# Designing a minibinder for a YitH/HolE acetyltransferase

The target is the YitH/HolE acetyltransferase (GNAT) domain-containing protein from Cytobacillus horneckiae.

Target sequence: MIANEKYTLEAMKNENFTNVVHIDEQAFGAKRQTFLIHRMRQAKECIVLKEGDSVKGFGMAIAYRDYLRLGPIIAPNTAAALLIIHRLAENHTGTIRIDVPAEQIEFTQAIESEGFEFVNQPPIMMMNGQSLSNRNGTLYSISAQIFG

Starting binder: NAAEEVANDPYVQHEFRDFGLTARANPDSTLDLEATDGRRFRLRPATEAERPLAHRNMQFGPAPN

Co-folded model of the target and the binder:
Amino acid sequence: MIANEKYTLEAMKNENFTNVVHIDEQAFGAKRQTFLIHRMRQAKECIVLKEGDSVKGFGMAIAYRDYLRLGPIIAPNTAAALLIIHRLAENHTGTIRIDVPAEQIEFTQAIESEGFEFVNQPPIMMMNGQSLSNRNGTLYSISAQIFG
Amino acid sequence: NAAEEVANDPYVQHEFRDFGLTARANPDSTLDLEATDGRRFRLRPATEAERPLAHRNMQFGPAPN
């Protein structure tokens, strides 16, 4: 279940942005370019996961006074998601929080084995007119409770 | 109600500040949000059919107090 040798991690660069928006749209189920720009500017660190020259995932860490929030995280599989969170958390010594879609059973179990614990399952709030049907299963952490 | 729980959650309050939003929870469990540019959003609790969109908040390290 550990790291796949075909993936590399890099700091996110402006040249990655089109690909990041694209894979996020497939994971989240709607295009949210302006939202991602906003989160990228807020983040302490943004990374991409690549296979060769192809961006296959990404993640962000947003630092608050008392904790580090890991999200959004998009990855092709659990092993890749673990690589992303390990890099984002690498030098953090305090509390780490992550909000994981309930469907990601394997990933949840993996991070529980590393010492993450369940805190709560917040109420889901929806905007009228949102579609529910277009996620491709690559979302491993949401970016924000109110926006997904 | 769910809107009050979300609006008063200290972790969600960080998101309101991140995005320049003000929030008002209504008695019908809806949540009104207003951006600094005047755009307005209304959120409602998820229906039973929307339950698969649930997410779990997980934590590594000490619980905040």

All structures and outcomes here are predicted, and none rests on a binding measurement.

## Helix 1 and the strands

Problem: The reference is the best binder so far, initially the starting one. How does its A2Y variant compare?

Solution: It ranks far lower. In helix 1, alanine touches target P123. Tyrosine keeps that contact, reaches M125 and hydrogen-bonds to the I124 backbone. However, binder L53 loses target M126 and binder H55 loses target P122, so the bulky ring may disturb the fit elsewhere.

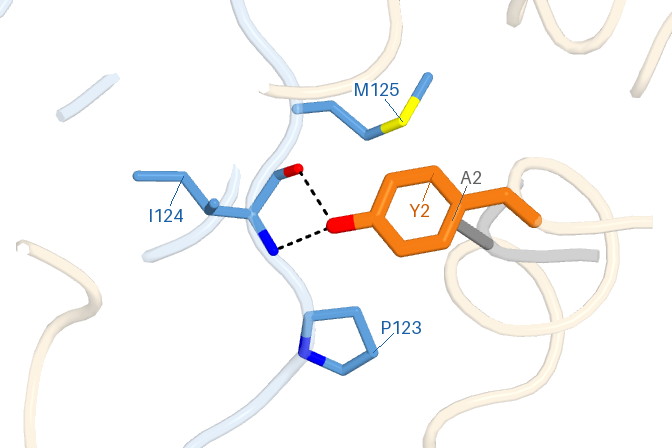
A2Y near target P123, I124 and M125, with the old binder overlaid on the new pose (old side chain gray, new orange, target residues blue). Throughout, dashed lines are the polar contacts of just the one model drawn; a bond that most other predictions lack is treated as absent in the text.

Problem: What does N57Q+F60R do in strand 4?

Solution: The ranking barely moves. Q57 trades asparagine's side-chain hydrogen bond with target N120 for one with R97, while R60 loses side-chain contact with target I96. Both positions keep their backbone hydrogen bonds, which may explain the tolerance.

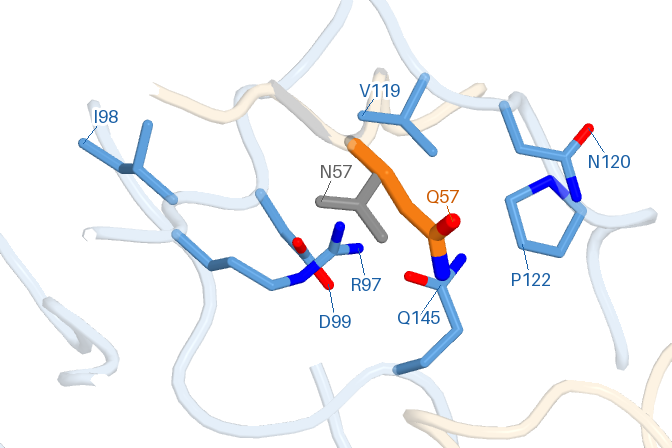
N57Q beside target R97, D99 and N120.

Problem: How does L31R, in strand 2, fare?

Solution: This variant ranks far lower. Leucine only grazes target M125, and arginine finds no lasting partner. So small a loss hardly explains the drop; leucine may instead support the binder's hydrophobic core, where a charge would be costly.

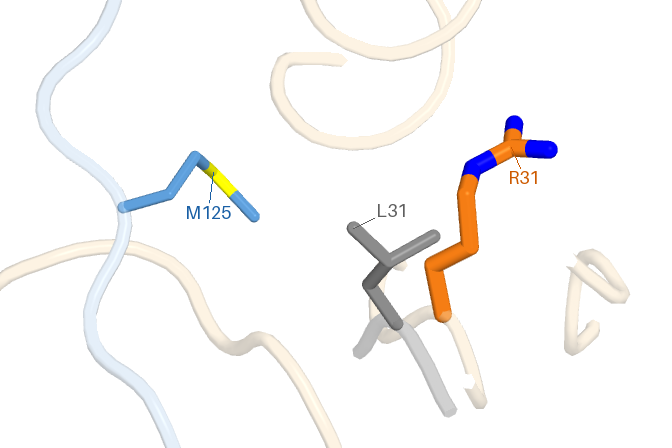
L31R near target M125.

Problem: Where does F41E+P62S rank?

Solution: It stays about level with the reference. Binder F41, in strand 3, gives up target M127, and loop position 62 loses a backbone hydrogen bond to target T95. Neither replacement makes steady contact, suggesting that these interactions are dispensable.

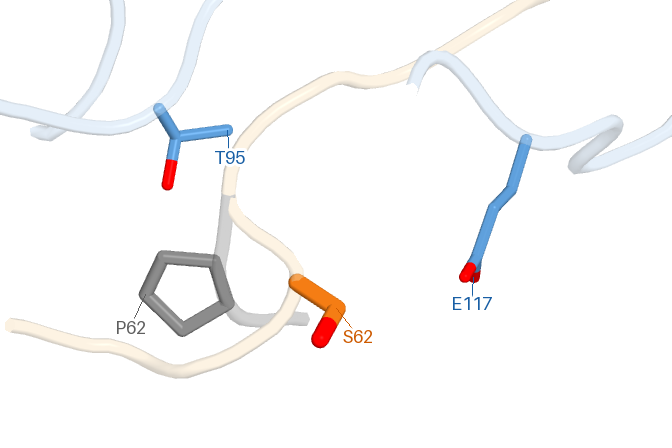
P62S near target T95 and E117.

Problem: What follows from F60L alone?

Solution: The rank is essentially unchanged. Like phenylalanine, leucine lies against target I96, G115 and F116 and bonds to the I96 backbone. An aromatic ring seems unnecessary here.

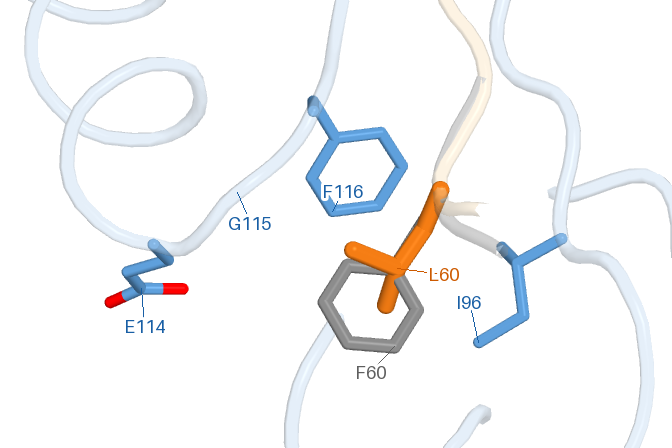
F60L beside target I96, G115 and F116.

## Helix 2 and the middle strands

Problem: How does D18G+L31D compare?

Solution: It ranks far lower, and its position on the target cannot be reliably modelled. Glycine removes the helix 2 carboxylate that forms a salt bridge with target R39, and may also loosen the helix. Aspartate puts another kind of charge at binder position 31. Either mutation could be responsible.

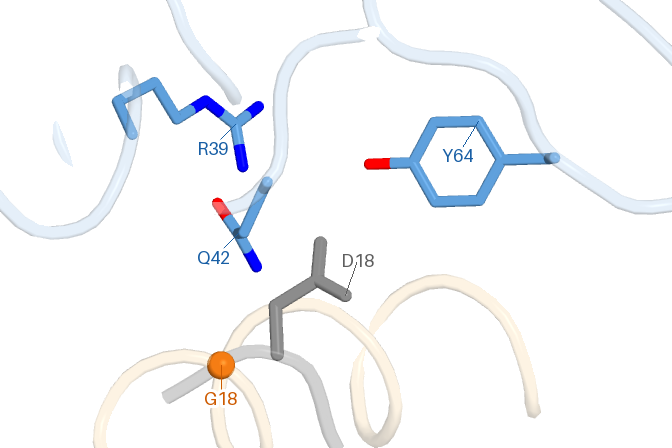
D18G with target R39, Q42 and Y64.

Problem: What happens with L31F+L43R?

Solution: The pair ranks lower. F31 sits more firmly against target M125. In strand 3, R43 retains leucine's contacts with target M125, M126 and M127 and adds a hydrogen bond to the I146 backbone. Crowding by the ring or a charge among methionines could outweigh these gains, but the effects cannot be separated.

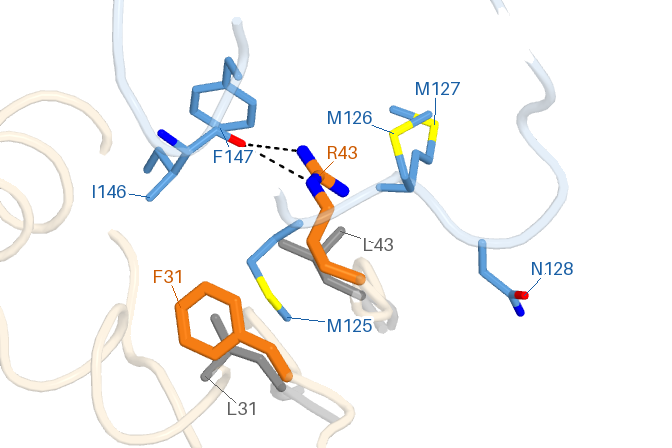
L31F and L43R around target M125, M126, M127 and I146.

## Strand 4 and the helices

Problem: What is the effect of M58F in strand 4?

Solution: It ranks higher and becomes the reference. Methionine occupies a site formed by target I98, I111, E112, F116, E117 and F118. Phenylalanine exchanges the I98 side-chain contact for V100 and T108 while preserving the backbone bond to I98. The rigid ring probably fills this largely hydrophobic pocket better.

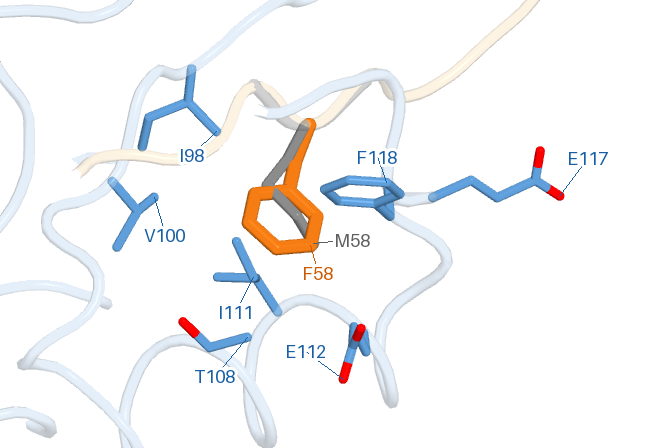
M58F among target I98, V100, T108, I111 and F118.

Problem: Where does A3S+R51K place against the M58F reference?

Solution: The two rank about equally. Before and after, position 3 in helix 1 just brushes target M125, and position 51 in helix 3 just brushes target I124. These conservative mutations appear too peripheral to matter.

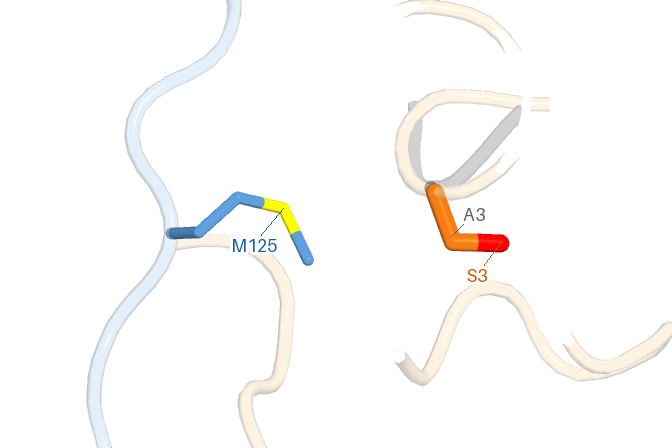
A3S near target M125.

Problem: How does the design respond to F58E?

Solution: It ranks lower. The binder shifts, and glutamate leaves phenylalanine's pocket to form a salt bridge with target R97. Its backbone now pairs with target V119 and N120, while binder A54 loses its bond to target A102. The charge probably suits the pocket poorly, disrupting the strand's alignment.

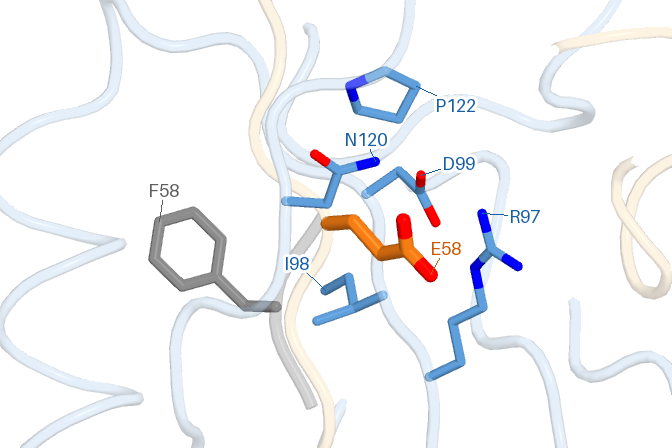
F58E near target R97, N120 and P122, with the old binder overlaid on the new pose.

Problem: What does H14D+H55F bring?

Solution: This variant ranks higher, so both mutations join M58F in the reference. In helix 2, D14 keeps histidine's contact with target Y64 and hydrogen bond to Y67, but no longer rests against Y67. In strand 4, F55 meets the same target residues as histidine: D99, P122, I142 and Q145. A less polar ring may suit P122 and I142, although neither mutation can be credited alone.

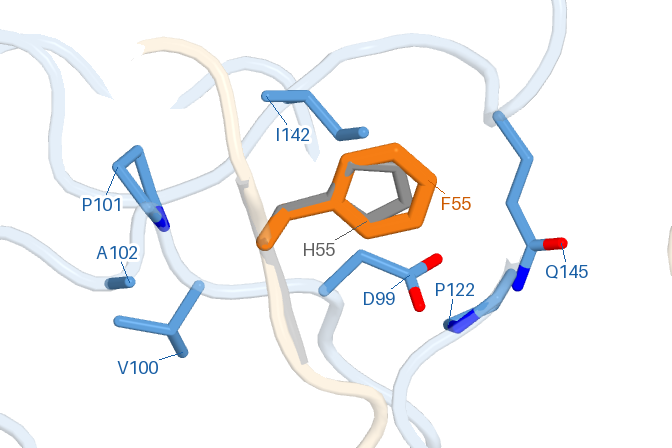
H55F among target D99, P122, I142 and Q145.

Problem: How does N57S fare on this background?

Solution: It roughly ties with the reference. Asparagine hydrogen-bonds to target R97 and N120, whereas serine bonds to D99, N120 and Q145. Backbone pairing with V119 and N120 survives, and the polar surroundings seem to accept either arrangement.

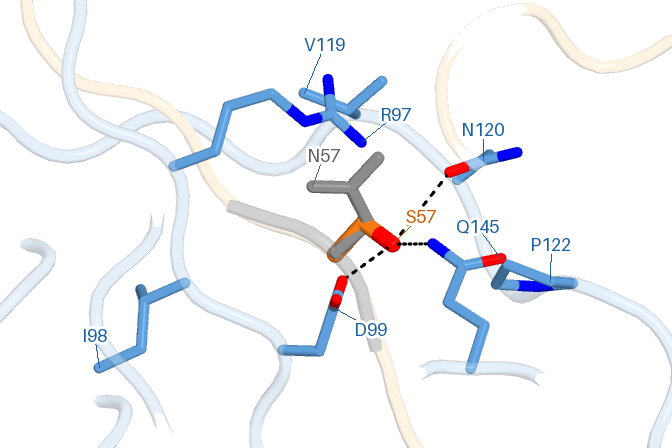
N57S beside target R97, D99, N120 and Q145.

Problem: What about the combination N57S+F60S?

Solution: Again the rank holds. S57 bonds as before. S60 loses phenylalanine's side-chain contacts with target I96 and G115, but keeps F116 and the backbone bond to I96. Even a small polar residue appears sufficient here.

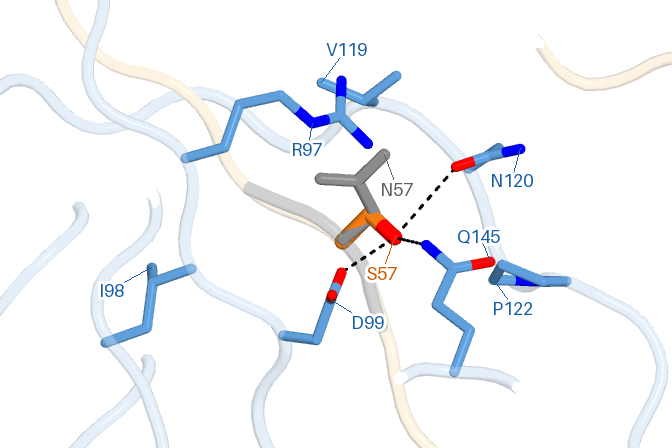
N57S with target D99, N120 and Q145.

Problem: Where does F19Y+F58K land?

Solution: It ranks far lower, and the binder shifts. In helix 2, Y19 stays against target F35, H38, R39 and F147, losing A144 but gaining hydrogen bonds to R39 and Q42. K58 abandons the pocket and its backbone bond to target I98, scarcely reaching G94 and T95. The charge at 58 is a likely cause, given F58E, though tyrosine may contribute.

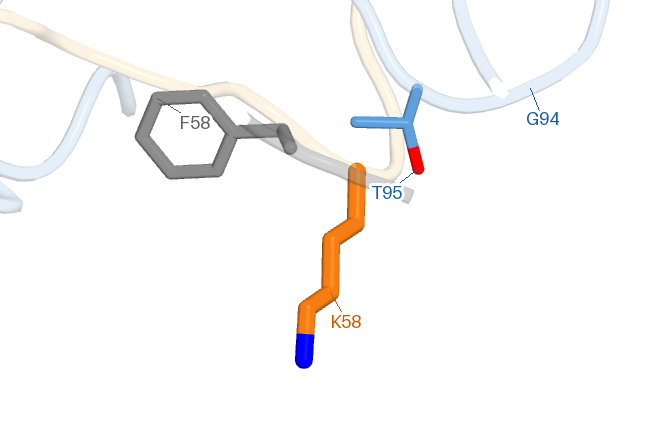
F58K near target G94 and T95, with the old binder overlaid on the new pose.

## The N-terminal region and strands 2 and 4

Problem: What does D9I do in the loop before helix 2?

Solution: The variant ranks lower. Aspartate lightly touches target N120 and Q145, while isoleucine leans on P122. Nearby, binder Y11 loses target Y67, and binder E15 loses its bond to the target's I146 backbone. A branched, nonpolar residue may unsettle the start of the helix.

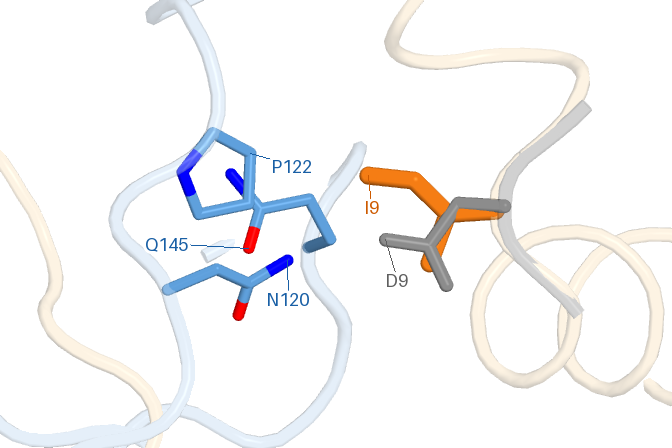
D9I near target N120, P122 and Q145.

Problem: How does E5Q+N57S compare?

Solution: There is little change in rank. Glutamine in helix 1 meets target P123 just as glutamate does, and S57 repeats its earlier hydrogen bonds. The charge at binder position 5 seems unimportant.

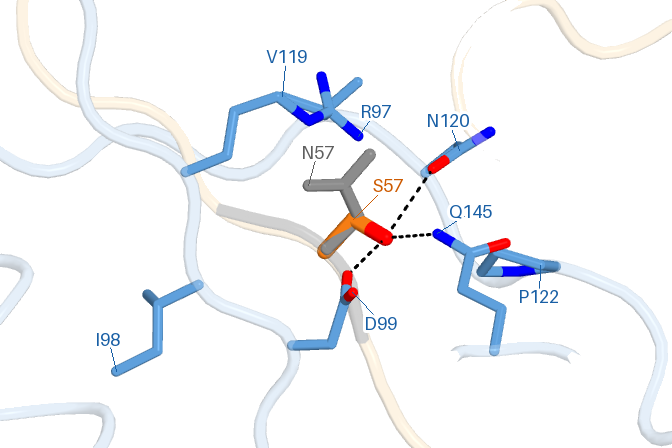
N57S alongside target D99, V119, N120 and Q145.

Problem: What comes of L31E?

Solution: It ranks far lower. Glutamate skims target M125 much as leucine does, so direct contacts offer little explanation. With arginine and aspartate variants also falling, the likelier cause is a charge disturbing the binder's own fold.

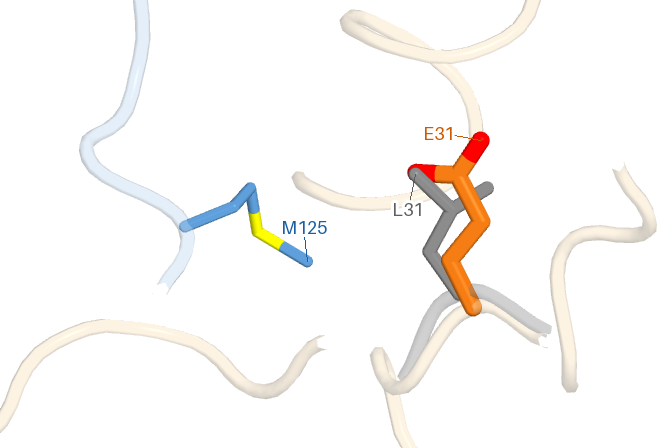
L31E near target M125.

Problem: Where does D9N+F60S stand?

Solution: It ranks about even with the reference. N9 turns aspartate's slight contact with target Q145 into a hydrogen bond, and S60 again keeps target F116 and the I96 backbone bond. Unlike isoleucine, asparagine preserves aspartate's shape and polarity, which may suit the loop.

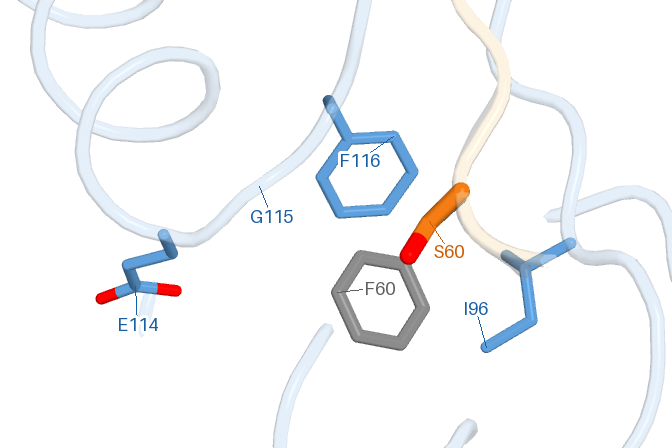
F60S beside target I96, G115 and F116.

## The whole interface

The best design carries H14D+H55F+M58F. It ranks far higher than the starting binder, and its interface is predicted with confidence.

Final binder: NAAEEVANDPYVQDEFRDFGLTARANPDSTLDLEATDGRRFRLRPATEAERPLAFRNFQFGPAPN

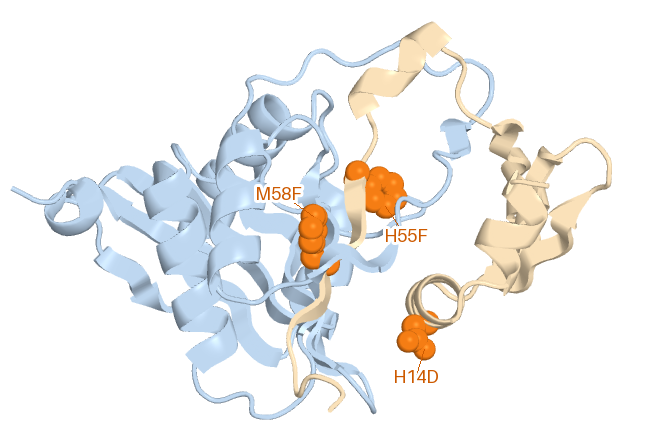
The final complex, with the target pale blue, the binder pale orange and the mutated side chains as orange spheres.

## What this target wants

The predictions favor a binder strand spanning positions 54 to 60, paired by backbone hydrogen bonds with target I96, I98, V100, A102, E117, V119 and N120. Position 58 does best with phenylalanine in the pocket around target V100, I111 and F118. F55 and D14 are favored as a pair. Position 57 accepts several neutral polar residues, and position 60 tolerates widely different side chains.

Helix 2 supplies acidic E15 and D18 to target R69 and R39, and aromatic F19 to target F35 and F147. Binder L43 covers target M125 to M127, while R44 and A46 pair with the backbone of that stretch. None of these binder residues is varied alone, so their importance is inferred mainly from contacts.

Elsewhere, the predictions favor a small residue at binder position 2, aspartate or asparagine at 9, and leucine at 31. They argue against tyrosine at 2, isoleucine at 9, and charges at 31 or 58, even when a mutation offers a new hydrogen bond or salt bridge.